User: The target is flavodoxin from Methanobrevibacter.

Target sequence: MKTLIVYYSRTGNTDKIAKIIQEKLNCDIERITDNDKYKGILGFIKGGFNAVSGRGTTINQCSKNPEEYDLIIIGTPVWAGTLAVPVNTYIIQNREKFKRKIACFTTCGSSGYEETVKEISKRCEKSLSATLSITEADLNNPSEKINTFINKIKN

Starting minibinder: MKKKLTKAQMLAVLEFLRQYFVPKIKKAGGLTPEIEKEAYKAYKVAMKIAKKRGLKEKVSFDNLL

Computed backbone of the complex, before any changes:
Amino acid sequence: MKTLIVYYSRTGNTDKIAKIIQEKLNCDIERITDNDKYKGILGFIKGGFNAVSGRGTTINQCSKNPEEYDLIIIGTPVWAGTLAVPVNTYIIQNREKFKRKIACFTTCGSSGYEETVKEISKRCEKSLSATLSITEADLNNPSEKINTFINKIKN
Amino acid sequence: MKKKLTKAQMLAVLEFLRQYFVPKIKKAGGLTPEIEKEAYKAYKVAMKIAKKRGLKEKVSFDNLL
């Protein structure tokens, strides 16, 4: 099953989880970039309000074509109870190329992941084959949750 | 149709904004007057945006810090 992980990470937590999943699946990976558009305190404010309103943003051109993959794994931090704005933009620009299965993982402090998963499915216009939610408490030992997610993808 | 920002959405924005300040507080060994001043400025900016987006309810600074 040819798999692509596509993710956005501002603070590094999502990047850490994405790389662990990529190692276990031995798959392709791509980080969504936006030239640090949401940096600093004003970026946090703007990002939060844009996230809750479902707004898009400008992202850099991605190098991987999602049409070539059997599974797309979308990774996002939780921004204000929903997906990060750059991830929403990627989905809207590319969802017609999601040919087969979609899965997702989220990173958050303690909450908002259930709502975020629902929004990802809505924006992709497809159900999700598997979901993983990593909280701050999970970051010290995410392996059991990640292994469960990997097993669900392989079934 | 114009969707107004709800109180729940504003609380979610403030929770997200708190995540900017948590590591600063930890590095400083606690809440300092400088961090609190920065947080209050951020709260005022956020409230101005929220009111412009239709928030009617009062949401206090305590919801940020």

All structures and outcomes here come from a prediction model rather than measurement, so real binding may differ.

What does Phe16→His + Glu36→Lys do to the binder?

Advisor: This mutant ranks higher and becomes the reference. On the binder's first helix, His16 keeps phenylalanine's contacts with target Phe44, Gly48, Trp79 and Ala80, and adds hydrogen bonds to the backbone of Phe44 and Ala80. A polar ring plausibly suits a site that offers both nonpolar surface and backbone partners. Position 36 stays off the target, though its contribution cannot be separated.

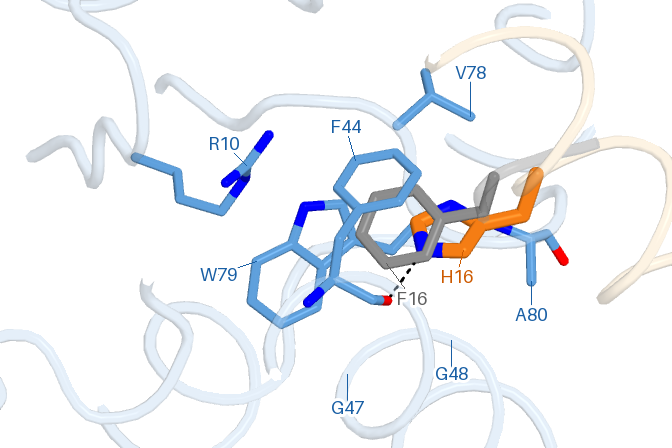
Phe16→His beside target Phe44, Trp79 and Ala80, with the old side chain gray, the new one orange and target residues blue. Each close-up shows one of several predicted models, with close polar atoms joined by dashes; the text follows the consensus of the predictions, so the two can differ.

User: And Glu15→Arg + His16→Arg?

Advisor: It ranks far lower. Position 15 gives up its hydrogen bond to target Ser111, while Arg16 loses the contact with Gly48 and the bond to Ala80's backbone. A long, flexible cation may fit less well than a ring, but either mutation could be responsible.

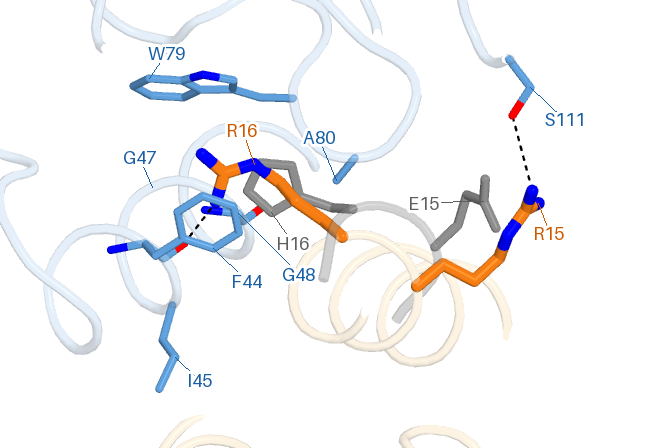
Glu15→Arg + His16→Arg with target Phe44, Trp79, Ala80 and Ser111.

User: What about Pro23→Ala + Ala50→Lys?

Advisor: The ranking is essentially unchanged, so the reference stays. Pro23 only grazes target Glu136, and alanine loses that touch. On the second helix, Lys50 merely brushes target Phe49, where alanine rests against it. Neither contact appears essential.

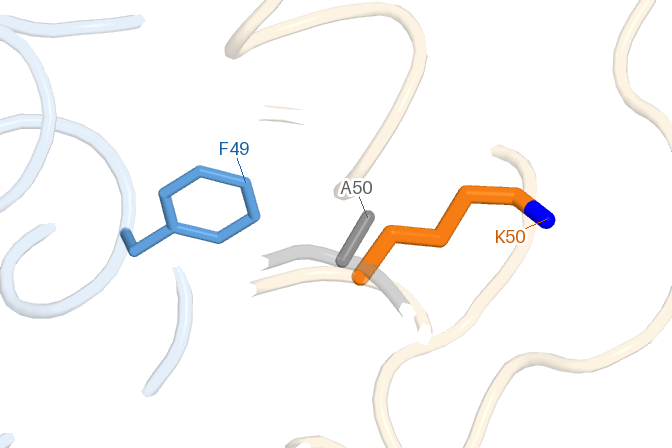
Ala50→Lys near target Phe49.

User: How does Ala46→Arg + Arg53→Lys fare?

Advisor: The pair is computed to be strongly unfavorable. Both positions still touch target Phe49, but lysine lacks Arg53's hydrogen bonds to that residue's backbone and to Asn50, while remaining near the like-charged target Arg55. Arg46 also puts bulk and charge beside an aromatic ring, which may add to the cost.

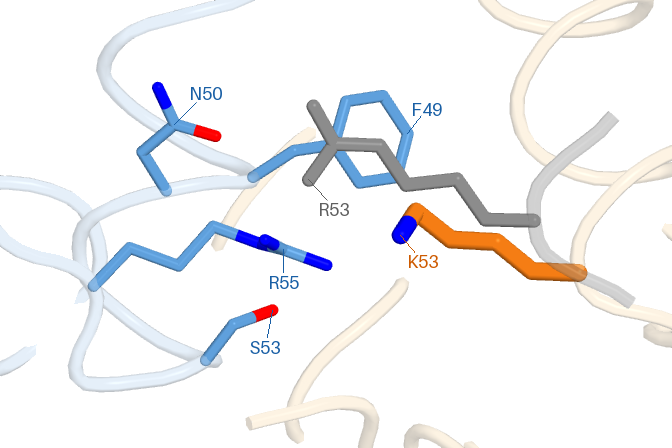
Arg53→Lys among target Phe49, Asn50 and Arg55.

User: Asp62→Lys?

Advisor: It makes no appreciable difference. The charge reverses in a binder loop where neither side chain makes lasting contact with the target.

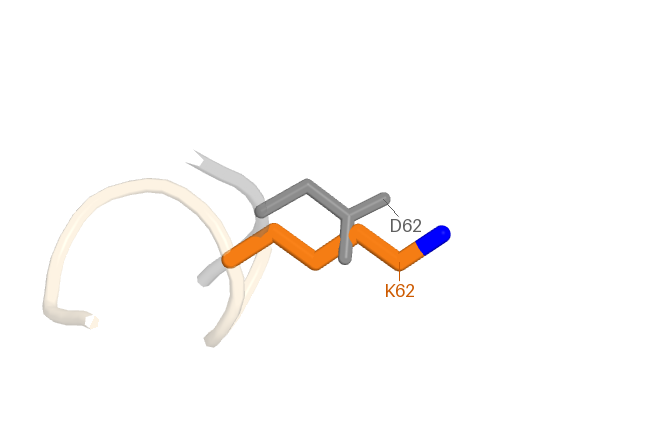
Asp62→Lys, with no target residue near enough to draw.

User: Val22→Leu?

Advisor: This ranks level with the reference. The longer leucine just reaches target Ser110, which valine does not, but so light a touch apparently adds little.

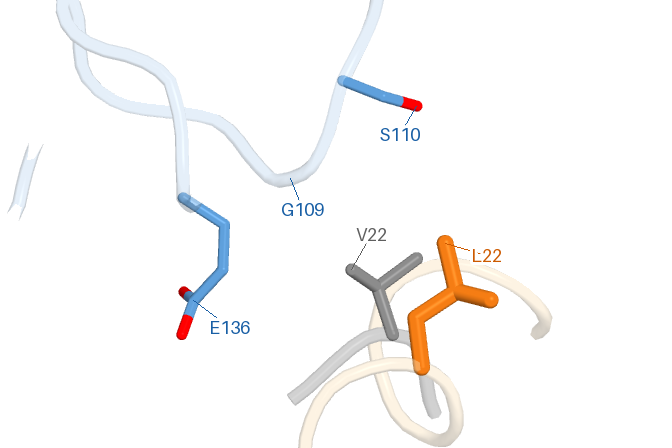
Val22→Leu near target Gly109, Ser110 and Glu136.

User: What happens with Pro23→Ala + Arg53→Tyr?

Advisor: The mutant ranks much lower. Tyr53 lies against target Arg55 and hydrogen-bonds to it, abandoning arginine's contacts with Phe49 and Asn50. Since Pro23→Ala is tolerated in an earlier pair, tyrosine is the likelier cause, even though it removes a pairing of like charges.

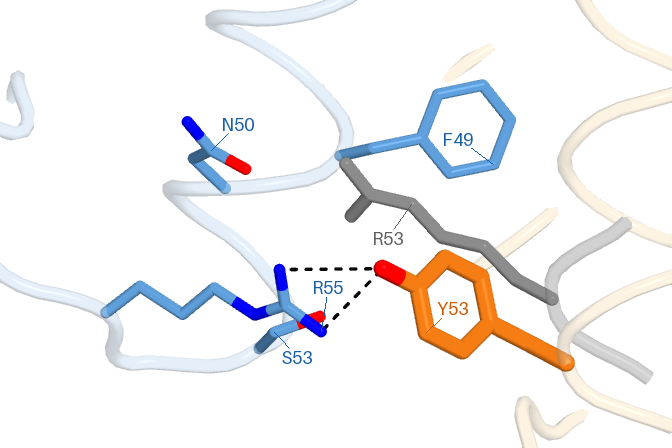
Arg53→Tyr with target Phe49, Asn50 and Arg55.

User: And Leu5→Ile + His16→Ala?

Advisor: That is computed to be unfavorable. Ile5 preserves leucine's contact with target Phe49. Ala16, however, touches only Ala80, leaving Phe44, Gly48 and Trp79 and losing the backbone hydrogen bonds. The missing ring is the more probable explanation.

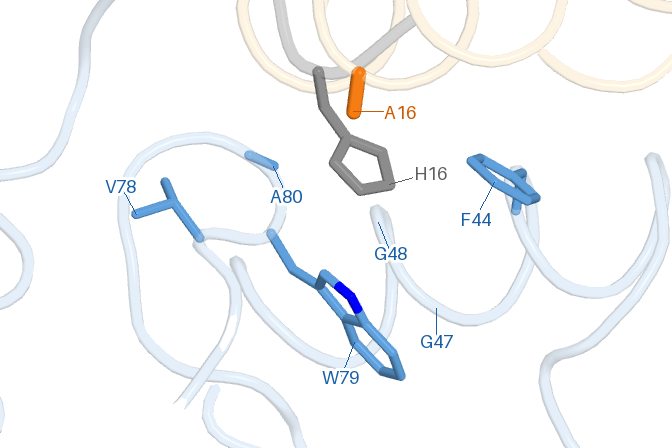
His16→Ala facing target Phe44, Gly48, Trp79 and Ala80.

User: What about Ala12→Lys + Leu17→Val?

Advisor: It ranks higher, and both mutations enter the reference. Lys12 keeps alanine's contact with target Ala80 and extends to Val52, perhaps using the nonpolar part of its chain. Val17 only skims Phe44 and Ile45, whereas leucine sits against Ile45. Binder Gln19 also gains a hydrogen bond to target Ser110's backbone. Neither mutation can be credited alone.

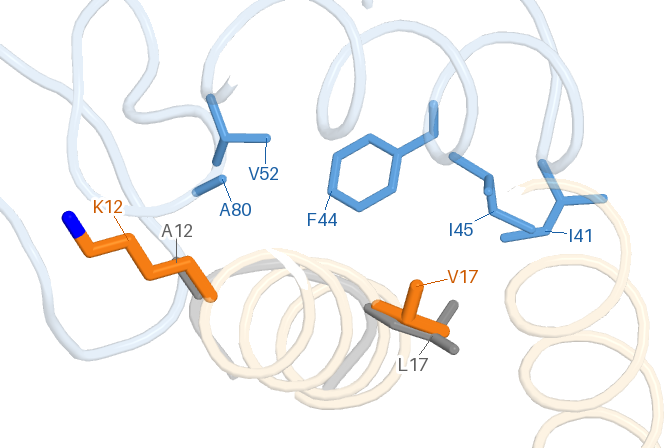
Ala12→Lys + Leu17→Val with target Phe44, Ile45, Val52 and Ala80.

User: Lys2→Tyr + Pro23→Ala?

Advisor: The ranking holds steady, and the reference is kept. Tyr2 touches target Arg55 as lysine does, without the like charge, while Ala23 loses contact with Glu136. Binder Glu15 and Arg18 lose hydrogen bonds to target Ser111 and Ser110, possibly offsetting any gain.

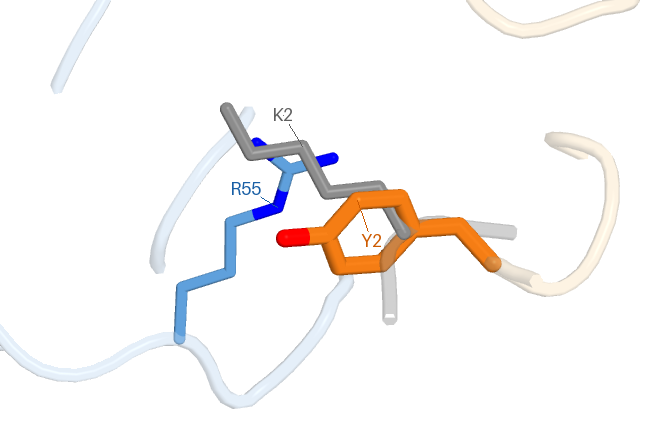
Lys2→Tyr beside target Arg55.

User: How about Ala46→Asp + Ala50→Pro?

Advisor: This ranks far lower, and the model cannot place the binder reliably, so the new contacts are unknown. In the reference, both alanines lie against target Phe49. Aspartate would bring charge to that nonpolar surface, and proline could disrupt the second helix.

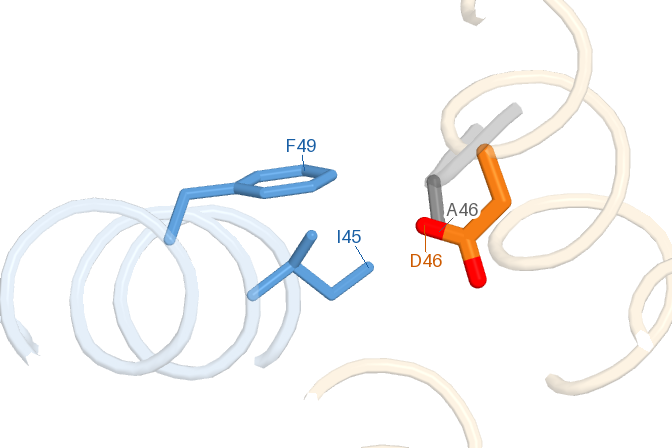
Ala46→Asp with target Ile45 and Phe49.

User: Val13→Phe + Pro23→Arg?

Advisor: These are computed to be highly unfavorable together. Phe13 retains target Phe49 but trades Val52 for Ile45 and Gly48, and binder Met10 loses Phe49. Arg23 makes only glancing contacts with target Phe44, Gly109 and Glu136. The bulky ring may crowd the interface, although arginine could share the blame.

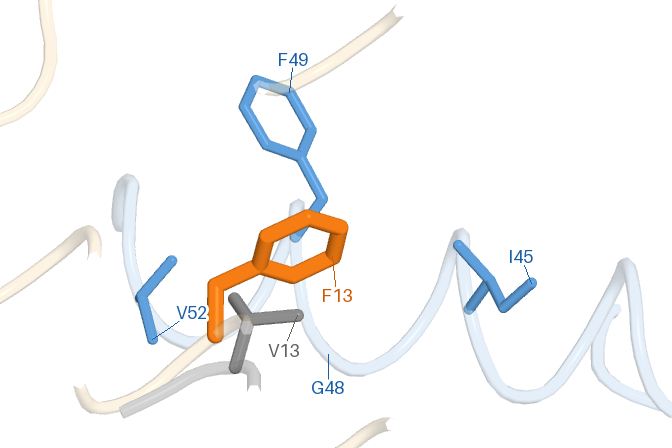
Val13→Phe among target Ile45, Gly48, Phe49 and Val52.

User: What does His16→Ala + Arg53→Asn do?

Advisor: It ranks lower. Ala16 again keeps only target Ala80. The short Asn53 loses Phe49 and the hydrogen bond to Asn50, and scarcely reaches Arg55. Both positions shed contacts, so their costs cannot be separated.

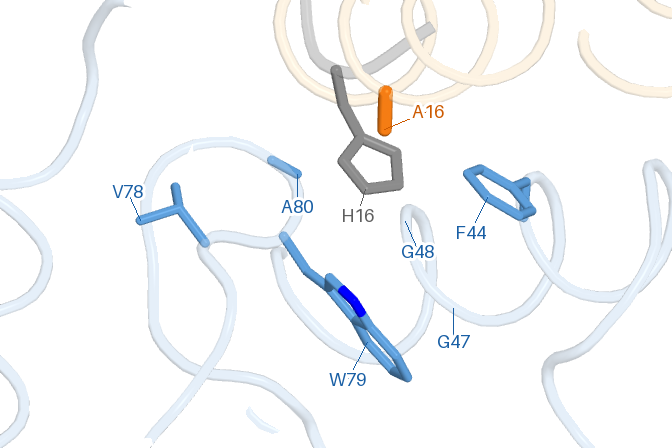
His16→Ala near target Phe44, Trp79 and Ala80.

User: And Tyr20→Gln + Ala50→Pro?

Advisor: The mutant ranks far below the reference. Gln20 keeps target Phe44 and hydrogen-bonds to Arg10, but loses tyrosine's contact with Ile41. Pro50 leaves Phe49, as does binder Ala46. Both mutants with this proline fare badly, which suggests helix distortion, though neither isolates it.

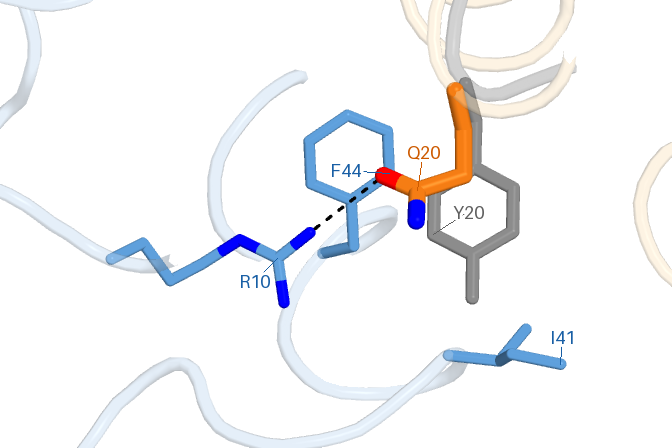
Tyr20→Gln with target Arg10, Ile41 and Phe44.

User: Val13→Ile?

Advisor: It comes out about even. Isoleucine keeps target Phe49 and Val52 and adds Gly48, while binder Lys12 loses Val52. The site seems to accept a slightly larger aliphatic group without rewarding it.

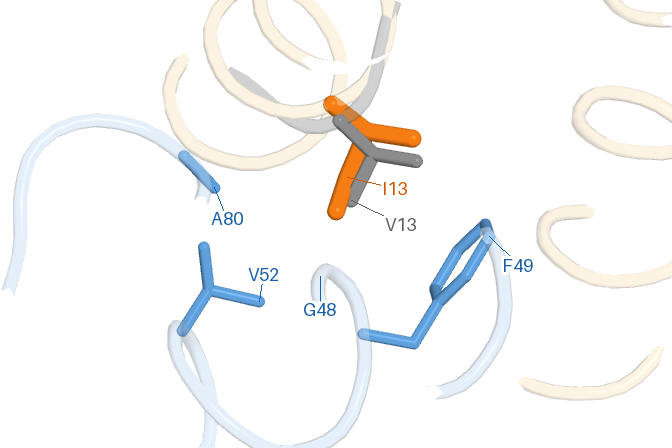
Val13→Ile beside target Gly48, Phe49 and Val52.

User: His16→Val?

Advisor: On its own, this is computed to be strongly unfavorable. Valine still touches target Phe44, Gly48 and Ala80, but loses Trp79 and histidine's backbone hydrogen bonds. Binder Glu15, Arg18 and Gln19 also lose hydrogen bonds to the target loop spanning Gly109 to Ser111. This supports a need for histidine's shape and polarity, although the contacts do not explain why valine fares worse than the alanine mutants.

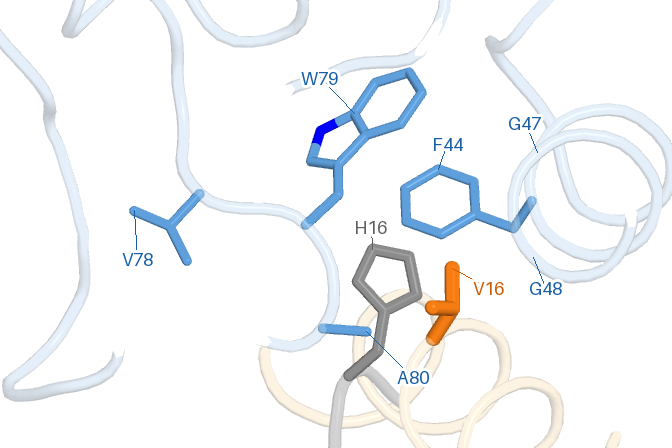
His16→Val facing target Phe44, Gly48, Trp79 and Ala80.

User: What about Val45→Ile?

Advisor: The ranking hardly moves. Either side chain on the binder's second helix meets the target's Ile45, and the extra carbon finds no new partner.

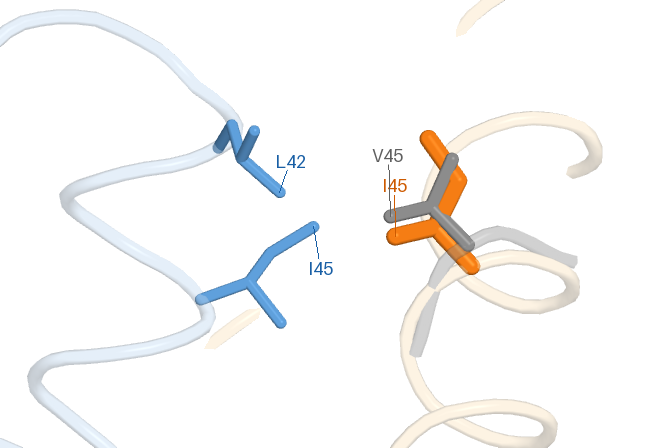
Val45→Ile near target Leu42 and Ile45.

User: And Asn63→His?

Advisor: It ranks higher and becomes the reference. Neither residue at this loop position holds a contact with the target, so direct contacts do not explain the gain. Elsewhere, binder His16 gains a hydrogen bond to target Arg10 and loses the one to Phe44's backbone. Binder Val13 and Val17 settle against target Gly48 and Ile45, while Lys12 loses Val52 and Glu15 loses Ser111.

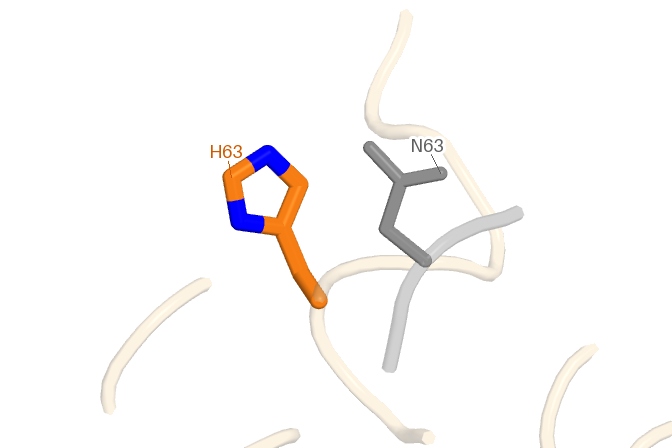
Asn63→His, with the old binder laid onto the new pose and no target residue close enough to draw.

User: Which design is best overall?

Advisor: The current reference, carrying Ala12→Lys + Phe16→His + Leu17→Val + Glu36→Lys + Asn63→His. It ranks far higher than the starting design, and its interface is predicted with confidence.

Final sequence: MKKKLTKAQMLKVLEHVRQYFVPKIKKAGGLTPEIKKEAYKAYKVAMKIAKKRGLKEKVSFDHLL

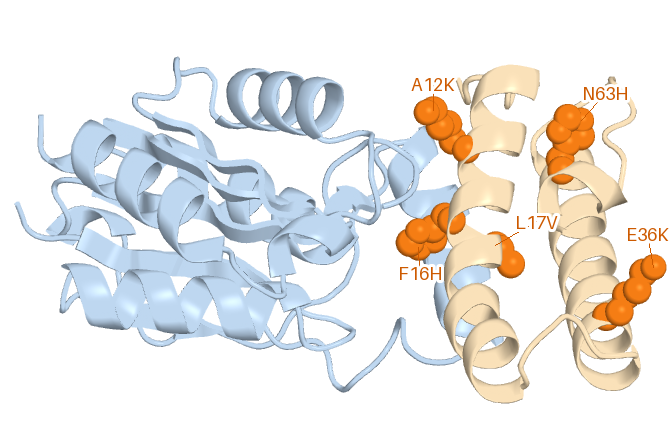
The final complex, with the target pale blue, the binder pale orange and side chains that differ from the start as orange spheres.

User: What does this target want from a binder?

Advisor: The predictions favor nonpolar cover for the target's helical surface from Ile41 to Val52. Binder Leu5, Met10, Val13, Ala46, Ile49 and Ala50 surround target Phe49. Val17 and Val45 meet Ile45, while Tyr20, Phe21 and Ala42 cover Ile41. Valine or isoleucine serves at binder positions 13 and 45.

Among the polar residues, the clearest preference is histidine at binder position 16, a ring that lies against target Phe44, Gly48, Trp79 and Ala80 and can also form hydrogen bonds. Arginine appears preferred at 53, where it touches Phe49 and bonds to its backbone despite the nearby target Arg55. At the edge, binder Gln9 bonds to target Val52's backbone and Lys12 touches Ala80.

The predictions disfavor valine at 16. With less certainty, because these mutations come in pairs, they also argue against alanine or arginine at 16, replacing Arg53, charge at 46, proline at 50, phenylalanine at 13 and glutamine at 20.